# Tuning a minibinder against a ribosomal protein acetyltransferase

The target is the [ribosomal protein bS18]-alanine N-acetyltransferase of Mergibacter septicus. Its binding site spans strands, loops and a helical patch, mixing aromatic and charged side chains.

Target sequence: MSDLNITPLTLNDLPIILQIEQSSQVIPWRLQSFQECCTEQYINLKLTKNQEIIGYCICHHLLDEATLFNIAISPNFQAKGYGRLLLQYLNQQLQAKGCSTLWLEVRESNLAAQHLYQTIGFQTLTVRKEYYRTPDNGRENAVIMAYYF

Starting binder, 74 residues: VRRRRFRLRAYYPRRDGDGDIIEFTITFDSDTGEATAESDDPDAEFYKPRYIRVFLRYYGSPYPDGIELEEIER

In silico complex, binder last:
Amino acid sequence: MSDLNITPLTLNDLPIILQIEQSSQVIPWRLQSFQECCTEQYINLKLTKNQEIIGYCICHHLLDEATLFNIAISPNFQAKGYGRLLLQYLNQQLQAKGCSTLWLEVRESNLAAQHLYQTIGFQTLTVRKEYYRTPDNGRENAVIMAYYF
Amino acid sequence: VRRRRFRLRAYYPRRDGDGDIIEFTITFDSDTGEATAESDDPDAEFYKPRYIRVFLRYYGSPYPDGIELEEIER
């Protein structure tokens, strides 16, 4: 069995995190965006396989609510259940902290992620029109989903 | 009845690669202890109930990192 670990993401991880972000996201975050999320109200996790970082998530937790702002799995490791593993671990951590609701936003075109979230137990709540930019200077809708603990 | 007004500013990372400042004008009614929020940014509107709760929970105390509060006139 591969050595899989989920541990807190730190500032020292950001150069590797940024490489994954740039290779896996439609419009990647910049380094400054990750740096702004390294505060006490964030629960940020990395997934390692054999000591290599293969995925991460950025989650804000304030009061009894949390928001998953970013999650990515390195392209070579996608569609292998690692996104589910990371999200299930995040949910366990949030439940232990007394969280009642985890929110997320996902591109309407990202059907694979929406399906994953639905199978974990996220419910679709609404659509925010033209929320996300697209690489061709257009916009697309966001689907708003929530997980209730 | 005196209504006090505040500007609440919060950092909100967006999935599309840009962080942004979400801003609300909060009106606090000192007679009822209730607050309302207004924003002309449609991206902020969805989060209005959350930030009303944040305003009320931390009123009179330091606000969490990434949230700034400033009392404003009229």

The binder meets this site mainly through its first strand, the following loop and its helix. All structures and binding effects here are computed, not measured. Each step makes substitutions in the running best, initially the starting binder, and is compared with it.

## Step 1. Does P13V+D18L+R53K make the binder bind better?

Prediction: no, it binds worse. On the binder's first strand, V13 keeps proline's packing against target W29 and F69 but loses C37. In the helix, K53 retains the salt bridges to target D64 and E65 but leaves L63. Position 18 remains marginal, while binder D16 loses its bonds to target R133. Any of these losses could contribute.

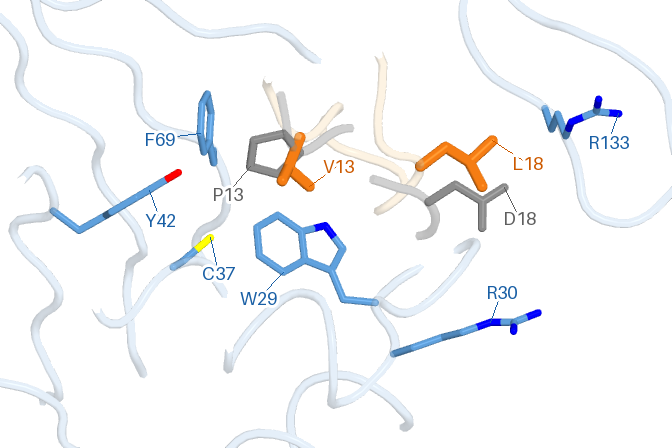
P13V and D18L near target W29, C37, F69 and R133, with old side chains gray, new ones orange and target residues blue. The close-ups each come from a single predicted structure, whose polar contacts are dashed; the discussion ignores those that don't recur across predictions.

## Step 2. Is there any binding penalty from Y12N+R15N+R53V?

Prediction: yes, a penalty. Binder Y12 packs against target F69 and hydrogen-bonds to E105, whereas the shorter asparagine only grazes F69. In the loop, N15 loses arginine's packing on target Y132, and neutral V53 cannot keep the salt bridges to target D64 and E65.

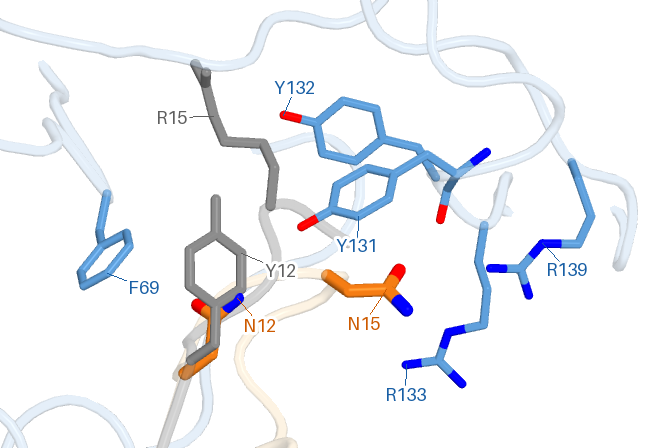
R15N and Y12N near target F69, Y131 and Y132, with the old binder laid onto the new pose.

## Step 3. Can Y12N+P64Y+D65H out-bind the running best?

Prediction: no, it falls far short. The variant has no reliable pose, so its contacts are unknown. It gives up binder Y12 again, along with P64, a rigid loop residue resting on target Q41 and L62. Its neighbour D65 had only brushed the target.

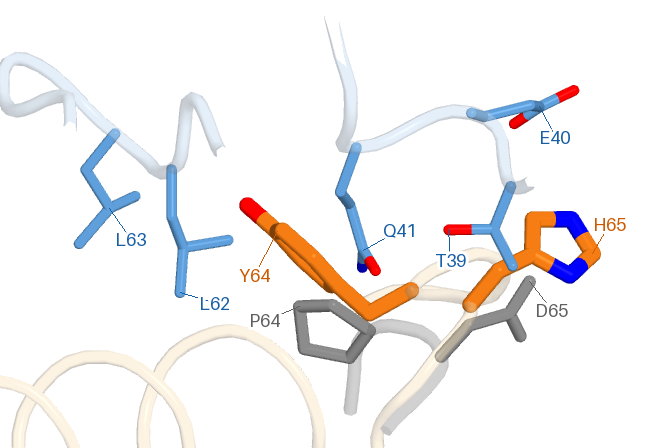
D65H and P64Y near target T39, Q41 and L62.

## Step 4. How does Y12T+R15Q+P64L affect binding?

Prediction: very unfavourably, as binding suffers badly. Again, no trustworthy pose emerges. Threonine is probably too short to bridge target F69 and E105 as tyrosine does, but the side chains packing on target Y132 and L62 change too, so the cause is unresolved.

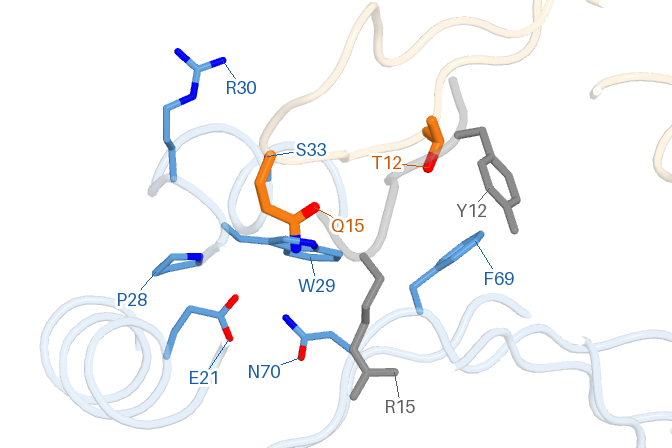
R15Q and Y12T near target W29, F69 and N70, with the variant laid onto the earlier design's pose.

## Step 5. Does R14A+F46Y+R53V improve binding?

Prediction: no, it binds far worse. The binder cannot be placed with confidence. Alanine removes the long side chain lying against target Y131, and valine removes the charge facing target D64 and E65. Tyrosine adds a hydroxyl where binder F46 packs against target R128 and I144.

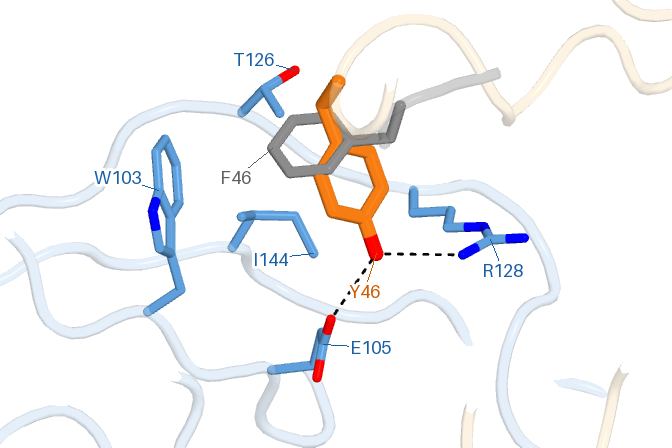
F46Y near target W103, R128 and I144.

## Step 6. Does Y12R+A44Q+F46L carry a binding penalty?

Prediction: none, it brings a bonus. Binder R12 still packs against target F69 and turns the hydrogen bond with E105 into a salt bridge. In the helix, Q44 makes no lasting contact, and L46 only skims target W103 and I144. The new charge pair is a plausible explanation, though it is not tested alone. All three substitutions are carried forward.

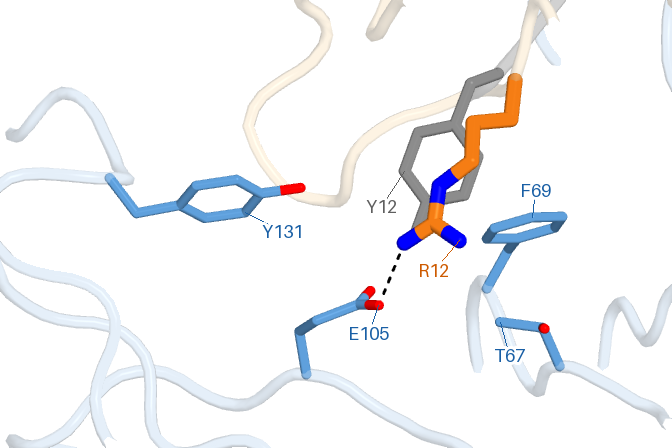
Y12R near target F69, E105 and Y131.

## Step 7. Can R12K+D16E beat the running best?

Prediction: no, it falls short. Binder K12 keeps the contacts with target F69 and E105 and adds a hydrogen bond to Y131. The longer E16 leaves target R133 for the Q25 to I27 stretch and a salt bridge with R107. Losing the R133 hydrogen bonds may outweigh these gains, but the contacts give no clear explanation.

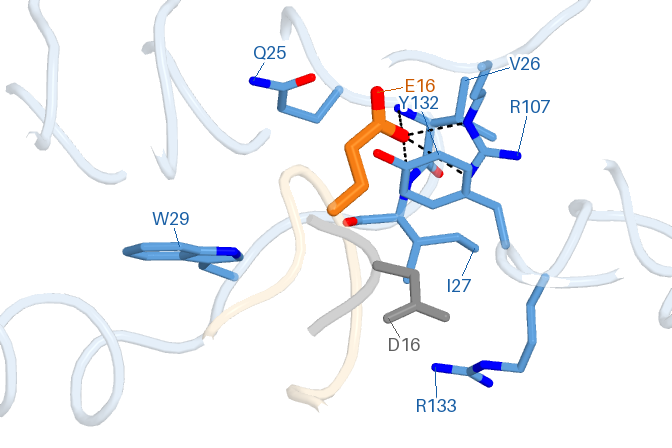
D16E near target Q25, I27, R107 and R133.

## Step 8. What does R15E+L46K+R57D do to binding?

Prediction: binding suffers severely. No dependable pose is found. In the running best, binder R15 pairs with target E21 and hydrogen-bonds to Q25 and N70, so glutamate could be repelled there. The other substitutions put a charge near target W103 and I144 and shorten the side chain resting on L63.

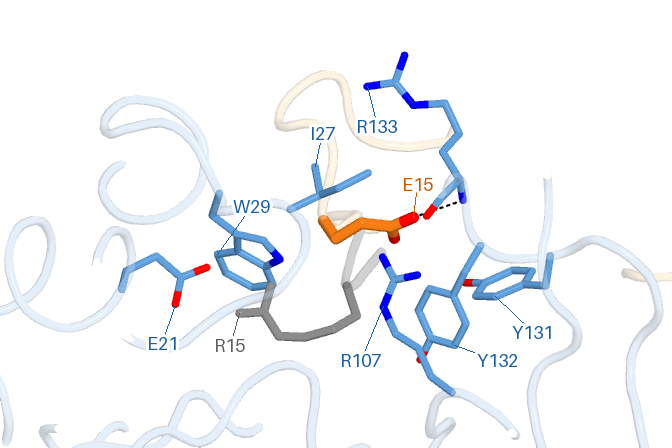
R15E near target E21, W29 and Y132.

## Step 9. Does R50W make the binder bind better?

Prediction: no, it binds worse. From the binder's helix, R50 both packs against target E65 and forms a salt bridge with it. Tryptophan keeps the packing and adds target L62, but has no charge. The extra nonpolar contact apparently cannot replace the salt bridge.

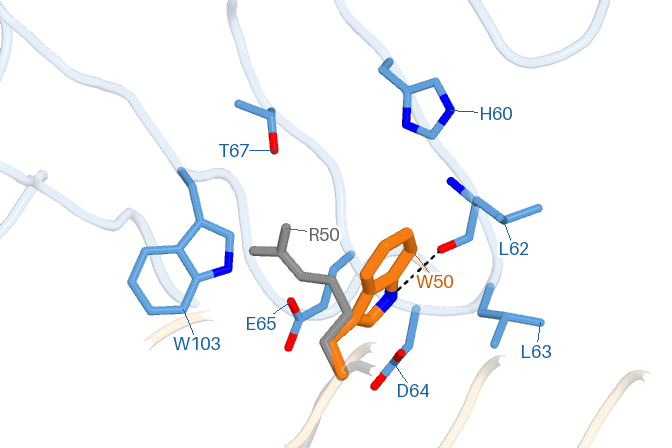
R50W near target L62, L63 and E65.

## Step 10. Is there any binding penalty from R14K?

Prediction: none, it is a bonus. Like arginine, binder K14 packs against target Y131, keeps backbone-mediated hydrogen bonds with W29 and Y131, and sits near the like charge of R139. The differences lie elsewhere: binder D20 now engages target R128 and Y131, and binder D43 bonds to the backbone of target K129. The slimmer lysine may let these neighbours settle closer. R14K is carried forward.

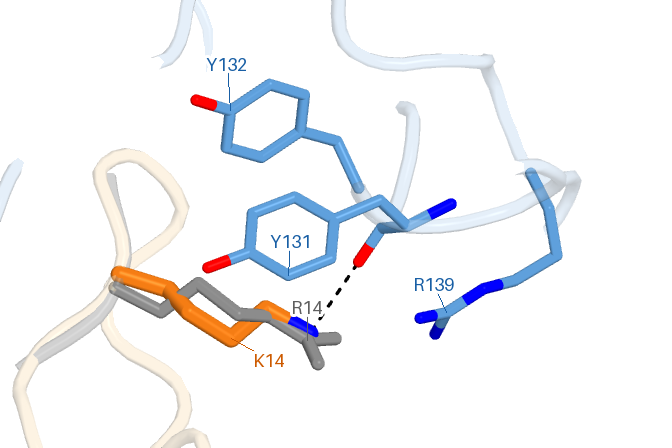
R14K near target Y131, Y132 and R139.

## Step 11. Can R50L out-bind the running best?

Prediction: no, it falls short. Binder R50 now packs against target W103 as well as pairing with E65, while leucine only grazes L62, L63 and E65. Binder D18 and D20 also lose their salt bridges to target R133 and R128. As with tryptophan, the missing positive charge is a likely cause.

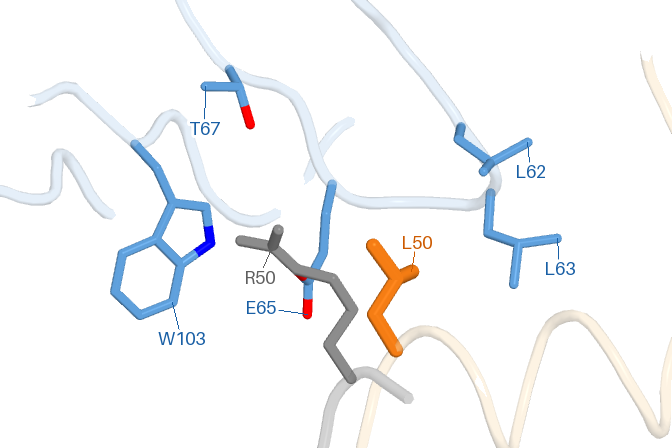
R50L near target L62, E65 and W103.

## Step 12. How does R15A+Y58H+D65L affect binding?

Prediction: unfavourably, as binding suffers. Binder A15 still touches target Y132 but cannot reach E21, Q25 or N70. H58 loses tyrosine's packing on target L63, and position 65 stays peripheral. New contacts from binder D16 and Y47 do not appear to compensate.

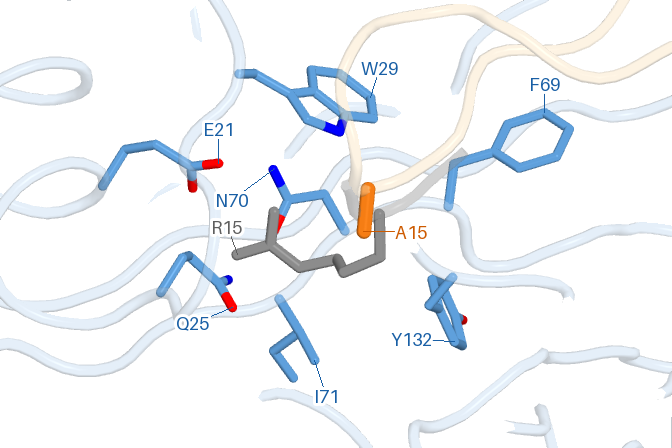
R15A near target E21, Q25, N70 and Y132.

## Step 13. Does G66D improve binding?

Prediction: no, binding stays about the same. This binder loop glycine has no stable contact, and aspartate adds a hydrogen bond to target H60. Meanwhile, binder Y47 stops packing against target R128. The changes may cancel, or a bond at the rim may be worth little. The running best keeps glycine.

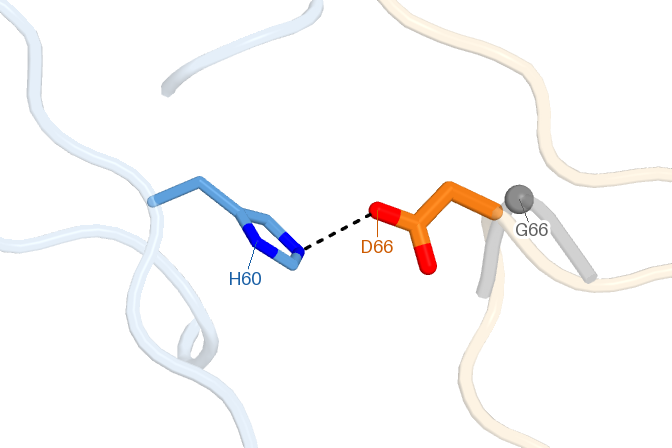
G66D beside target H60.

## Step 14. Does D20N+Q44A+L46E carry a binding penalty?

Prediction: yes, a heavy one. On the binder's second strand, neutral N20 loses the salt bridge to target R128 and the contacts with Y131. E46 pairs with R128 instead, abandoning leucine's packing on target W103, T126 and I144, while A44 sits clear of the target. The new salt bridge seems a poor trade for those losses.

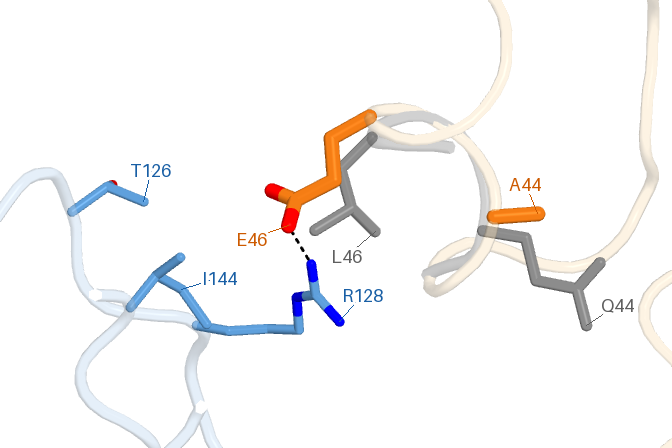
L46E and Q44A near target T126, R128 and I144, with the old binder laid onto the new pose.

## Step 15. Can R50Y beat the running best?

Prediction: no, it falls short. Tyrosine packs against target E65 but loses the salt bridge and the W103 contact. Binder R15, D18 and D20 lose salt bridges too. Tryptophan, leucine and tyrosine each score a predicted loss on their own, suggesting that position 50 needs charge more than bulk.

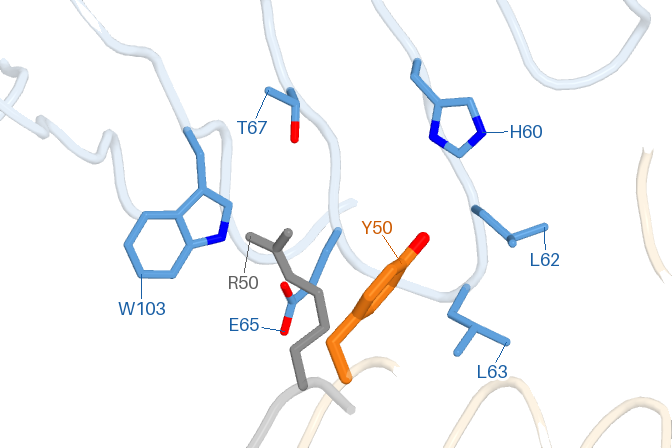
R50Y near target L62, E65 and W103.

## Step 16. What does R15L+D20E+R57E do to binding?

Prediction: little, as binding is essentially unaltered. Binder L15 loses target E21 and Q25 but still packs against N70 and Y132. E20 keeps the bonds to target R128 and Y131, and E57 rests on target L63 as arginine does. Positive charge therefore seems dispensable at binder positions 15 and 57, at least in this combination. The running best is unchanged.

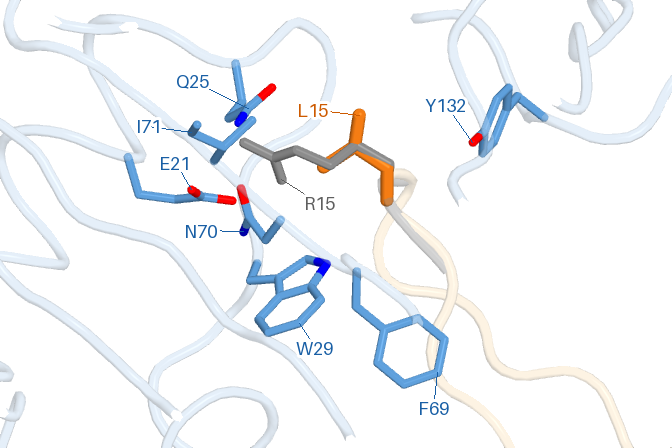
R15L near target E21, N70 and Y132.

## Step 17. Does G19R+D20E make the binder bind better?

Prediction: yes, binding goes up. On the second strand, binder R19 reaches target E36 and forms a salt bridge where glycine had no steady partner. E20 preserves aspartate's contacts with target R128 and Y131, and binder Y47 gains packing on target W103. The new bridge may drive the gain, but G19R is not tested alone. Both substitutions are carried forward.

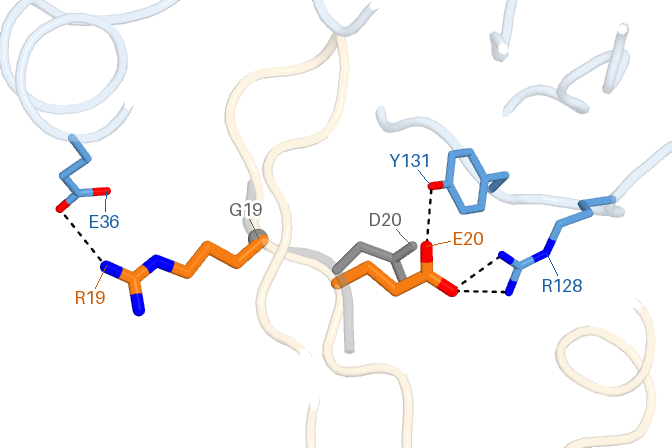
D20E and G19R near target E36, R128 and Y131.

## Step 18. Is there any binding penalty from G17V+L46H+R57F?

Prediction: yes, a large one. Binder H46 packs against target R128 instead of W103, while F57 keeps the contact with target L63. V17 makes only glancing contacts, but a branched residue replacing glycine could strain the neighbouring loop. Consistent with that, binder K14, R15 and D18 lose contacts with target W29, N70 and R133, respectively.

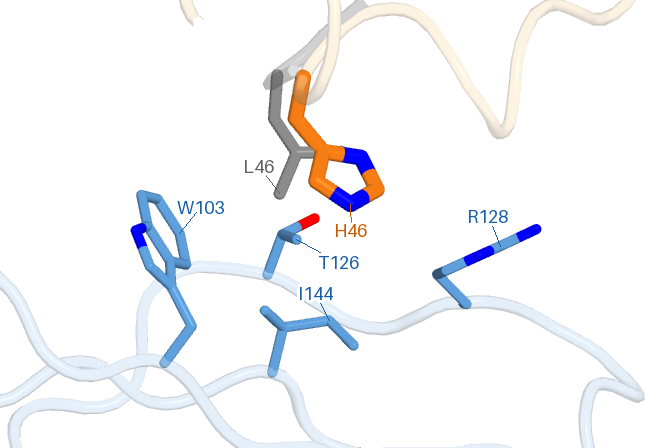
L46H near target W103, R128 and I144.

## What this target wants from a binder

The best design overall comes from step 17 and carries Y12R+R14K+G19R+D20E+A44Q+F46L. It is predicted to bind far better than the starting binder, with a confidently modelled interface.

Final binder: VRRRRFRLRAYRPKRDGDREIIEFTITFDSDTGEATAESDDPDQELYKPRYIRVFLRYYGSPYPDGIELEEIER

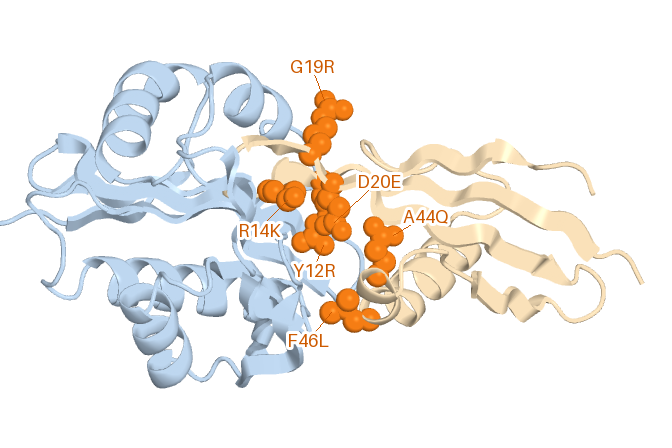
The final complex, with the target pale blue, the binder pale orange and side chains that differ from the start as orange spheres.

The predictions favor long, positive side chains facing the target's acids: binder R12 at E105, R19 at E36, R50 at E65, and R53 at D64 and E65. Position 50 has the clearest evidence. Facing the target's arginines, they favor acids, with binder D18 at R133 and aspartate or glutamate at position 20 for R128. Binder D16 also hydrogen-bonds to target R133.

Packing supplies the rest. Binder P13 rests on target W29 and F69, and lysine is preferred to arginine at position 14, against target Y131. Position 15 appears to accept arginine or leucine against target Y132. Binder L46 and Y47 meet target W103, while binder Y58 and P64 cover the target's L62 and L63 patch.

The predictions argue against uncharged replacements at binder position 50. More tentatively, since these come only in combinations, they disfavor short polar residues at 12, polar or charged residues at 46, and replacing P64. A new contact alone does not ensure a predicted gain, especially when it displaces an existing one.